# Fitting a minibinder to nucleoside 2-deoxyribosyltransferase

How can a small helical protein cover a surface where oily side chains lie among charges and exposed backbone groups? Burying the oily parts is favorable, but polar groups that lose their water need new partners. This is the problem posed by a helix and its neighboring strand and loops on the target, nucleoside 2-deoxyribosyltransferase from an unclassified Roseibium.

Target sequence: MKTGRKTQPNRIAICGSMTFLSNMEILAHKLSMLGYQPNTPVPEEENLDWDELPTAKAIALKKQFLSGYFETIRESDIVLIANFKKHGVDGYIGANTLMEAACGYALHKPVYLLFAPGSQNCRLEALAIASGVLEGDLAGLPPLDAIV

Starting binder, 89 residues: MSRGEFEREHRRLKRRFERELQALRDFVARYVDPGRLSERSAGFVRRVLEAADGFLALLNRDGDEALADIADLLDQLIRFVRRAEAAMQ

Predicted starting complex, target first:
Amino acid sequence: MKTGRKTQPNRIAICGSMTFLSNMEILAHKLSMLGYQPNTPVPEEENLDWDELPTAKAIALKKQFLSGYFETIRESDIVLIANFKKHGVDGYIGANTLMEAACGYALHKPVYLLFAPGSQNCRLEALAIASGVLEGDLAGLPPLDAIV
Amino acid sequence: MSRGEFEREHRRLKRRFERELQALRDFVARYVDPGRLSERSAGFVRRVLEAADGFLALLNRDGDEALADIADLLDQLIRFVRRAEAAMQ
């Protein structure tokens, strides 16, 4: 890949369970105020009445939503895994979130875990693809130059 | 912490955030709107303003945010505004 113009890596794809939507929104505000350009998963698929859709249309929409966030990851410089506590597990990472982390990893994006993952089936895999674990401190992300 | 103590501290932090957000709006009017910053810096400042506006809207809507998150964002906003103002002097 060739770059024609030097830019600092500031685009961040936030990945996490939709149950963390409020937490990811706060995280996005924190990142924006540090100068990053965050994206959060779009909850538009939750506004659909999936039971009312013909099966073929439902499959096509699901594929569209999944592909859309993978494209957001492709356009990003950094993947941040918003692994808050869930089901009694510190640093929870669901299967969907792990797929997004793997997508970023395969595309050669640095992947950061917001928190250290507790005991769960994917713990080893998540740690293996992570470039770092922030332990809740966003200062661990690649720094940006200040304005002006 | 009791609910009453939480609500008082939430309001206190929100009012401080509002004051710093106004300082950022004043910075934007003074330096960003008249084009005194580079396109990159102006975009950066506008994204911070947009994020801060969005967070204040969340505080006004919900009122149940963790106090540590509010304090953290307030500190980030204070630091950002001070650095921006210093850079223009």

All structures and outcomes here are computed, not measured in an experiment. Each design is made from the running best, initially the starting binder, and compared with it.

## A52Q/L77W

Binder Ala52, in helix 2, has no steady target contact, while Leu77, in helix 3, rests against target Met33. Is A52Q/L77W predicted to strengthen or weaken binding?

Prediction: To weaken it greatly. No reliable bound arrangement emerges. The larger side chains may crowd the interface, but neither can be blamed alone.

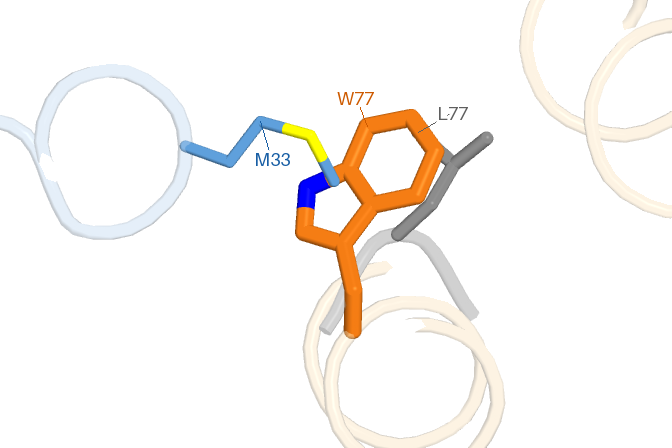
L77W overlaid on the earlier pose near target Met33, with the old side chain gray, the new one orange and the target blue. The close-ups each come from a single predicted structure, whose polar contacts are dashed; the text goes by what most predictions agree on, which may be fewer bonds.

## M88R

Binder Met88, near the end of helix 3, makes no lasting target contact. Is binding lower or higher after M88R?

Prediction: Much lower. The binder cannot be placed with confidence, and the contacts do not explain why.

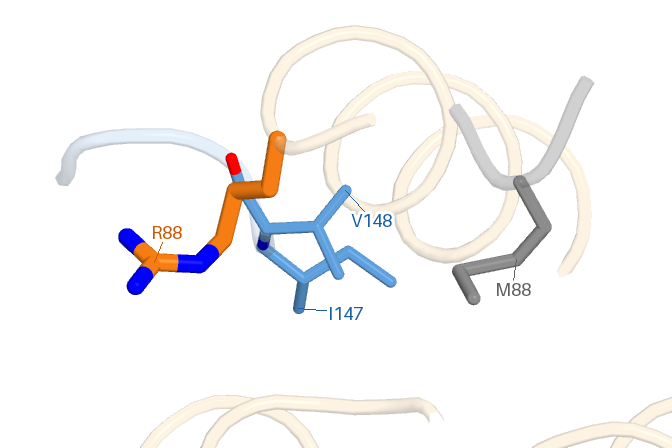
M88R overlaid on the earlier pose, with target Ile147 and Val148.

## E85Q

Binder Glu85, in helix 3, also lacks a steady target partner. If the binder carried E85Q, would binding get stronger?

Prediction: No, it would weaken. Gln85 finds no partner either, although binder Leu58 gains contact with target Ile26. The lost charge may matter indirectly.

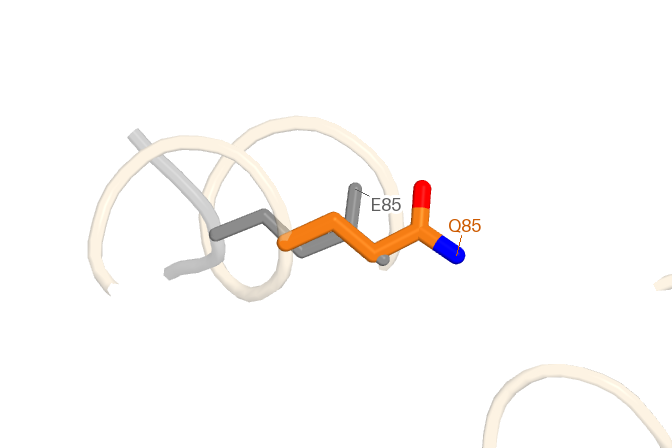
E85Q, with no target residue near enough to draw.

## E65V

Binder Glu65 sits in a loop without consistent target contact. Is E65V predicted to strengthen or weaken binding?

Prediction: To strengthen it, making this the running best. Val65 only grazes target Ile26, so the benefit may come from removing a charge near that oily side chain.

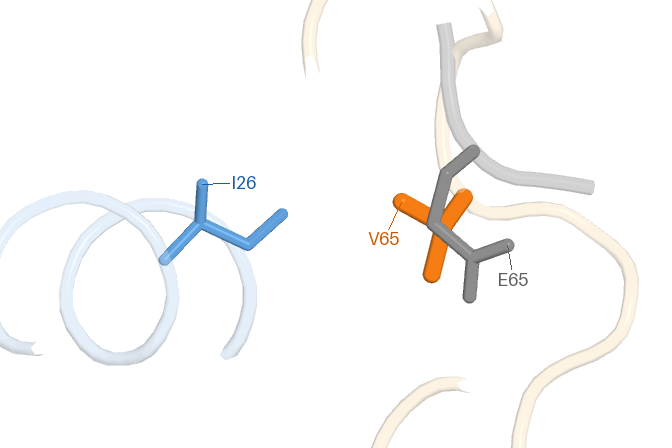
E65V beside target Ile26.

## L73I/A84L

In binder helix 3, Leu73 lies against target His29, Lys30 and Met33, and Ala84 brushes target Val148. Is binding lower or higher after L73I/A84L?

Prediction: Higher, and both mutations carry forward. Ile73 keeps Lys30 and Met33, and Leu84 reaches target Ile147. Binder Ala52 meets Met33, while binder Ala51 loses its backbone hydrogen bond to His29. Added nonpolar contact plausibly helps, though the credit belongs to the pair.

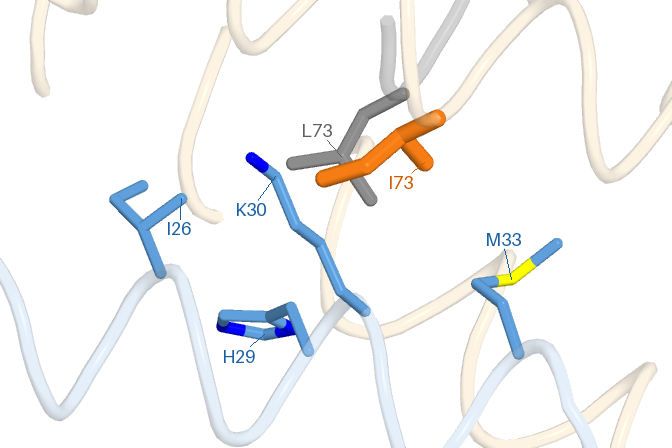
L73I among target Ile26, His29, Lys30 and Met33.

## D69I

Binder Asp69, in helix 3, touches target Ile26 and forms a salt bridge with target Lys30. With D69I, would binding get stronger?

Prediction: No, it would weaken sharply. Ile69 retains only Ile26, and binder Ala52 leaves target Met33. An oily group probably suits the neighborhood of charged Lys30 less well than a carboxylate does.

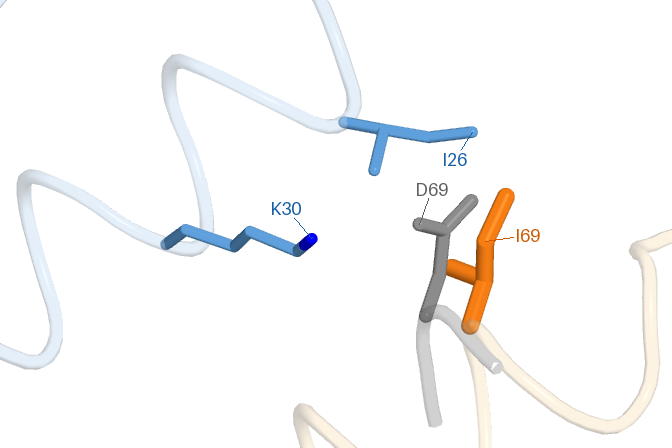
D69I with target Ile26 and Lys30.

## I73L

Binder Ile73 contacts target Lys30 and Met33. Is I73L, which restores leucine while keeping binder Leu84, predicted to strengthen or weaken binding?

Prediction: To weaken it, so Ile73 stays. Leucine regains target His29, but binder Ala52 loses Met33. In this setting, isoleucine's shape seems to let its neighbors fit better.

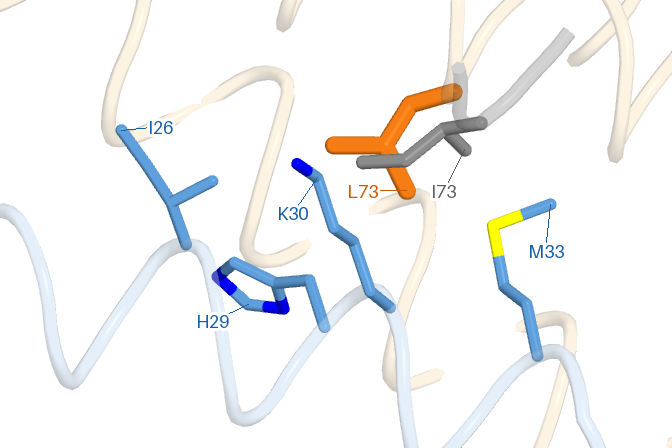
I73L among target Ile26, His29, Lys30 and Met33.

## F55N

Binder Phe55, in helix 2, leans on target His29. Is binding lower or higher after F55N?

Prediction: Far lower. There is no dependable model of the complex. Small, polar asparagine probably cannot replace the broad surface that an aromatic ring offers histidine.

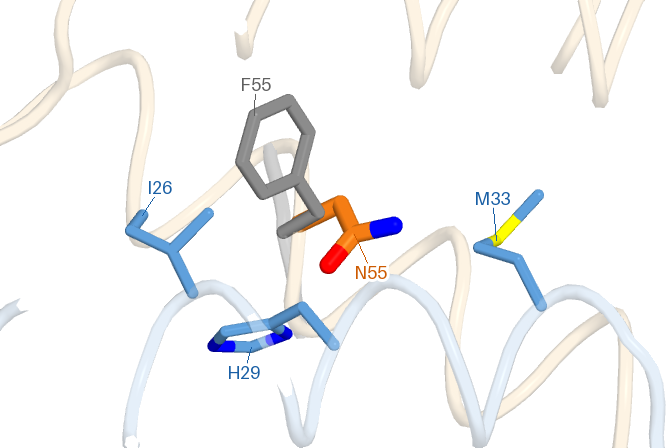
F55N overlaid on the earlier pose, with target Ile26, His29 and Met33.

## A51G

Binder Ala51, in helix 2, sits against target Ser32. If the binder carried A51G, would binding get stronger?

Prediction: Yes, and this design becomes the running best. The Gly51 backbone hydrogen-bonds to Ser32. Binder Arg47 gains hydrogen bonds with target Ser32 and Gly35, and binder Phe44 reaches target Leu34. Removing the methyl group likely allows a closer approach, outweighing glycine's usual cost to a helix.

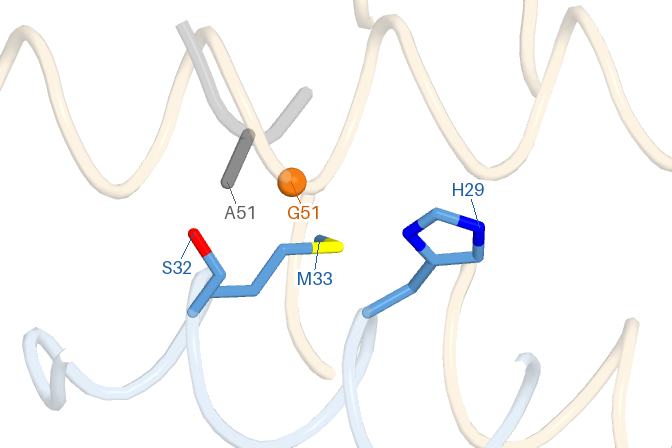
A51G facing target His29, Ser32 and Met33.

## R47H

Binder Arg47, in helix 2, touches target Gly35 and Gln37, hydrogen-bonds to the Gly35 backbone, and bonds through its own backbone to target Ser32. Is R47H predicted to strengthen or weaken binding?

Prediction: To weaken it greatly. His47 still touches Gly35 and Gln37 and bonds to the backbone of target Tyr36, but neither it nor binder Gly51 bonds to Ser32. The shorter, stiffer side chain may shift the helix out of alignment.

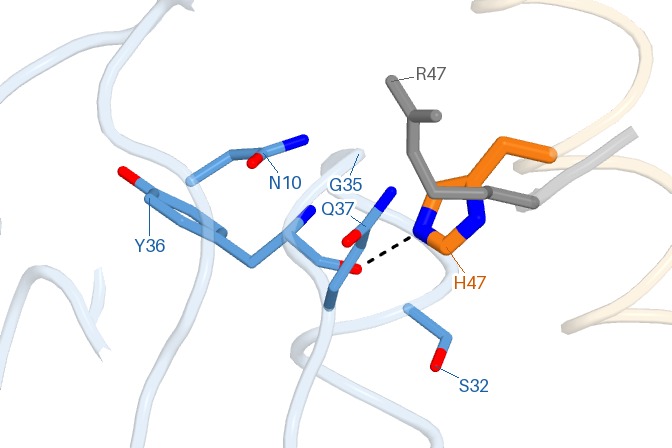
R47H with target Ser32, Gly35, Tyr36 and Gln37.

## R40T/R61T

At opposite ends of binder helix 2, Arg40 and Arg61 form salt bridges with target Asp145 and Glu25, respectively. Is binding lower or higher after R40T/R61T?

Prediction: Neither; it is essentially the same, and the arginines stay. Thr40 skims target Arg5 and Ile147, while Thr61 has no steady partner. These peripheral bridges may be worth little because water competes for the charges.

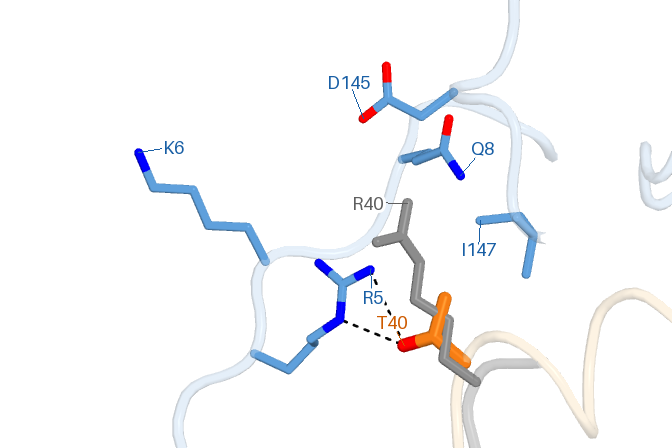
R40T near target Arg5, Asp145 and Ile147.

## V48Y

Binder Val48, in helix 2, nestles against target Met33. With V48Y, would binding get stronger?

Prediction: No, it would be much weaker. Tyr48 keeps Met33 and makes a backbone hydrogen bond with target Ser32, but binder Arg47 and Gly51 lose theirs to that serine. Binder Gln76 also loses its bond to the target Lys30 backbone. The bulky ring probably disturbs the close fit.

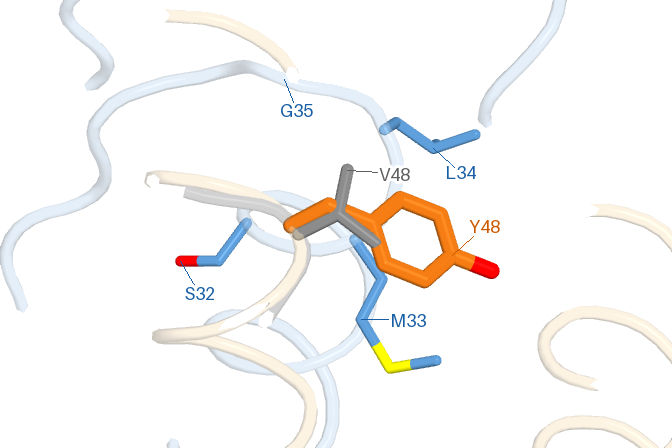
V48Y with target Ser32, Met33, Leu34 and Gly35.

## I73L alongside Gly51

Binder Ile73 still touches target Lys30 and Met33, but the running best now carries Gly51. Is I73L predicted to strengthen or weaken binding here?

Prediction: To strengthen it, so leucine carries forward. Leu73 keeps both contacts, and binder Phe17, in helix 1, reaches Met33, although binder Asp69 loses its salt bridge to Lys30. Only A51G separates this setting from the earlier one, suggesting that the seating of helix 2 changes which shape fits.

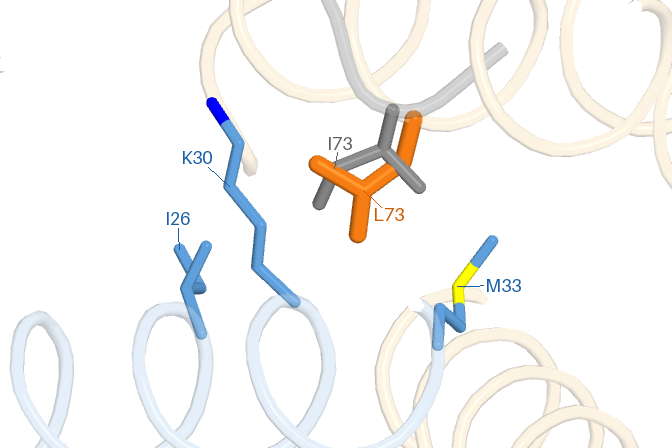
I73L with target Ile26, Lys30 and Met33.

## F44G

Binder Phe44, in helix 2, spreads across target Leu34, Gly35, Leu144 and Ile147. Is binding lower or higher after F44G?

Prediction: Neither; it is about the same, and Phe44 stays. Gly44 hardly reaches Ile147, but binder Phe80 now contacts that residue, and binder Arg40 bonds to the backbone of target Ala146. These neighbors may compensate for the missing ring.

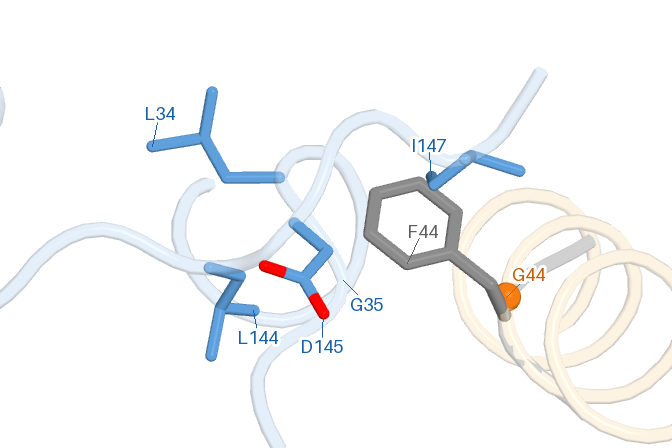
F44G with target Leu34, Gly35, Leu144 and Ile147.

## G54K/L58S

In binder helix 2, the Gly54 backbone hydrogen-bonds to target His29, and Leu58 covers target Glu25 and Ile26. If the binder carried G54K/L58S, would binding get stronger?

Prediction: No, it would weaken. Lys54 lies against His29 and Ser58 hydrogen-bonds to it, while binder Arg61 loses its bridge to Glu25 and binder Arg40 nears the like charge of target Arg5. Lost nonpolar cover or added bulk could be responsible; the design does not separate them.

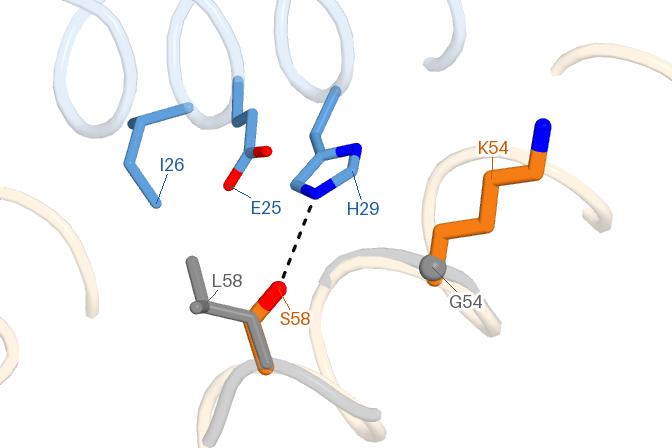
G54K/L58S with target Glu25, Ile26 and His29.

## G51T

Binder Gly51 bonds through its backbone to target Ser32. Is G51T predicted to strengthen or weaken binding?

Prediction: To weaken it severely. Thr51 presses on target His29 and Ser32 without that bond, and binder Arg47 loses its hydrogen bonds to target Ser32 and Gly35. Like alanine, threonine appears to act as an unwelcome spacer.

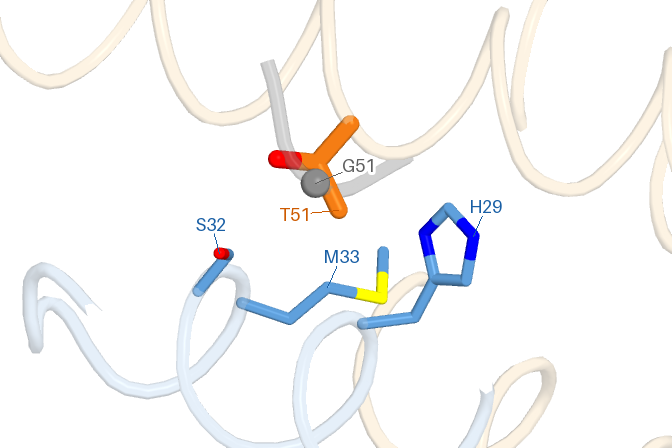
G51T facing target His29, Ser32 and Met33.

## A87S

Binder Ala87, late in helix 3, touches target Val148. Is binding lower or higher after A87S?

Prediction: Neither; it is essentially unchanged, and Ala87 stays. Ser87 keeps the contact, suggesting that this edge has room for a small polar group.

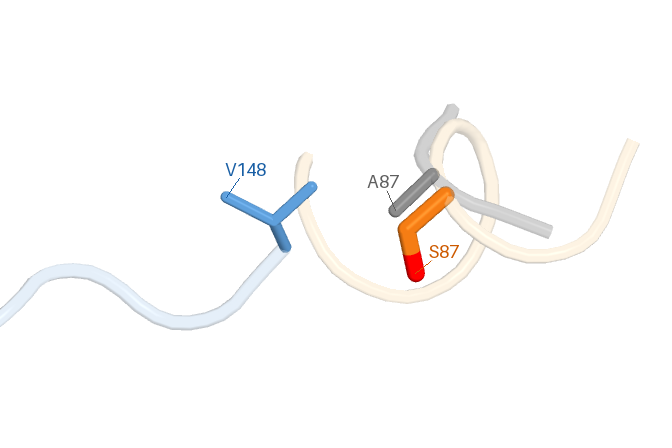
A87S beside target Val148.

## A52L

Binder Ala52 now rests on target Met33. If the binder carried A52L, would binding get stronger?

Prediction: No, it would be far weaker. Leu52 still touches Met33, but binder Phe17 no longer does. Binder Phe44 leaves target Leu144, and binder Arg47 loses its bond to target Ser32. Leucine is suitably oily but probably too large.

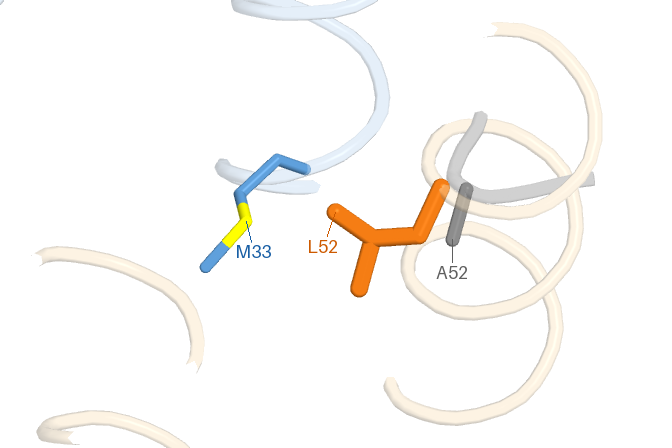
A52L beside target Met33.

## What does this target want from a binder?

The best design overall comes from I73L alongside Gly51. With position 73 back at leucine, it differs from the start by A51G/E65V/A84L. Its predicted binding ranks far above the start's, and its interface is modelled with confidence.

Final sequence: MSRGEFEREHRRLKRRFERELQALRDFVARYVDPGRLSERSAGFVRRVLEGADGFLALLNRDGDVALADIADLLDQLIRFVRRLEAAMQ

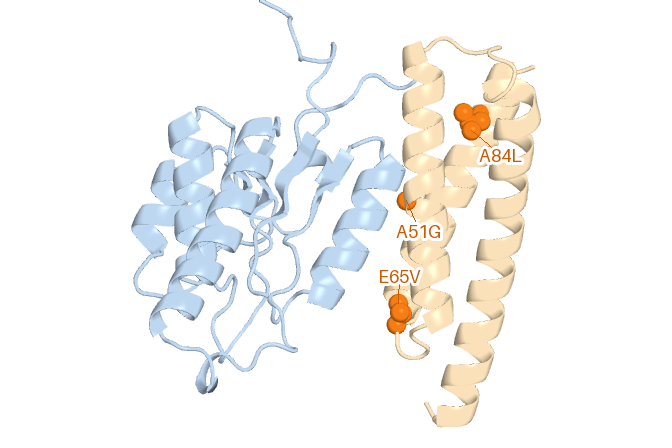
The final complex, with the target pale blue, the binder pale orange and side chains that differ from the start as orange spheres.

The predictions favor a snug nonpolar pocket around target Met33, built from binder Phe17, Val48, Ala52, Leu73 and Leu77. Whether leucine or isoleucine suits position 73 depends on the surrounding sequence. Nearby, they favor aromatic binder Phe55 against target His29 and, less certainly, Leu58 over target Ile26. Aspartate is preferred to isoleucine at binder position 69, although the final model lacks its salt bridge.

They also favor a close approach by binder helix 2, with Gly51, and perhaps Gly54, leaving the backbone accessible for hydrogen bonds, and long Arg47 reaching the target's backbone. Binder Phe44, Ala87 and the Arg40 and Arg61 pair tolerate the replacements tried. The main thing to avoid is extra bulk at binder positions 48, 51 and 52, where a larger side chain can keep touching the target while costing its neighbors their contacts.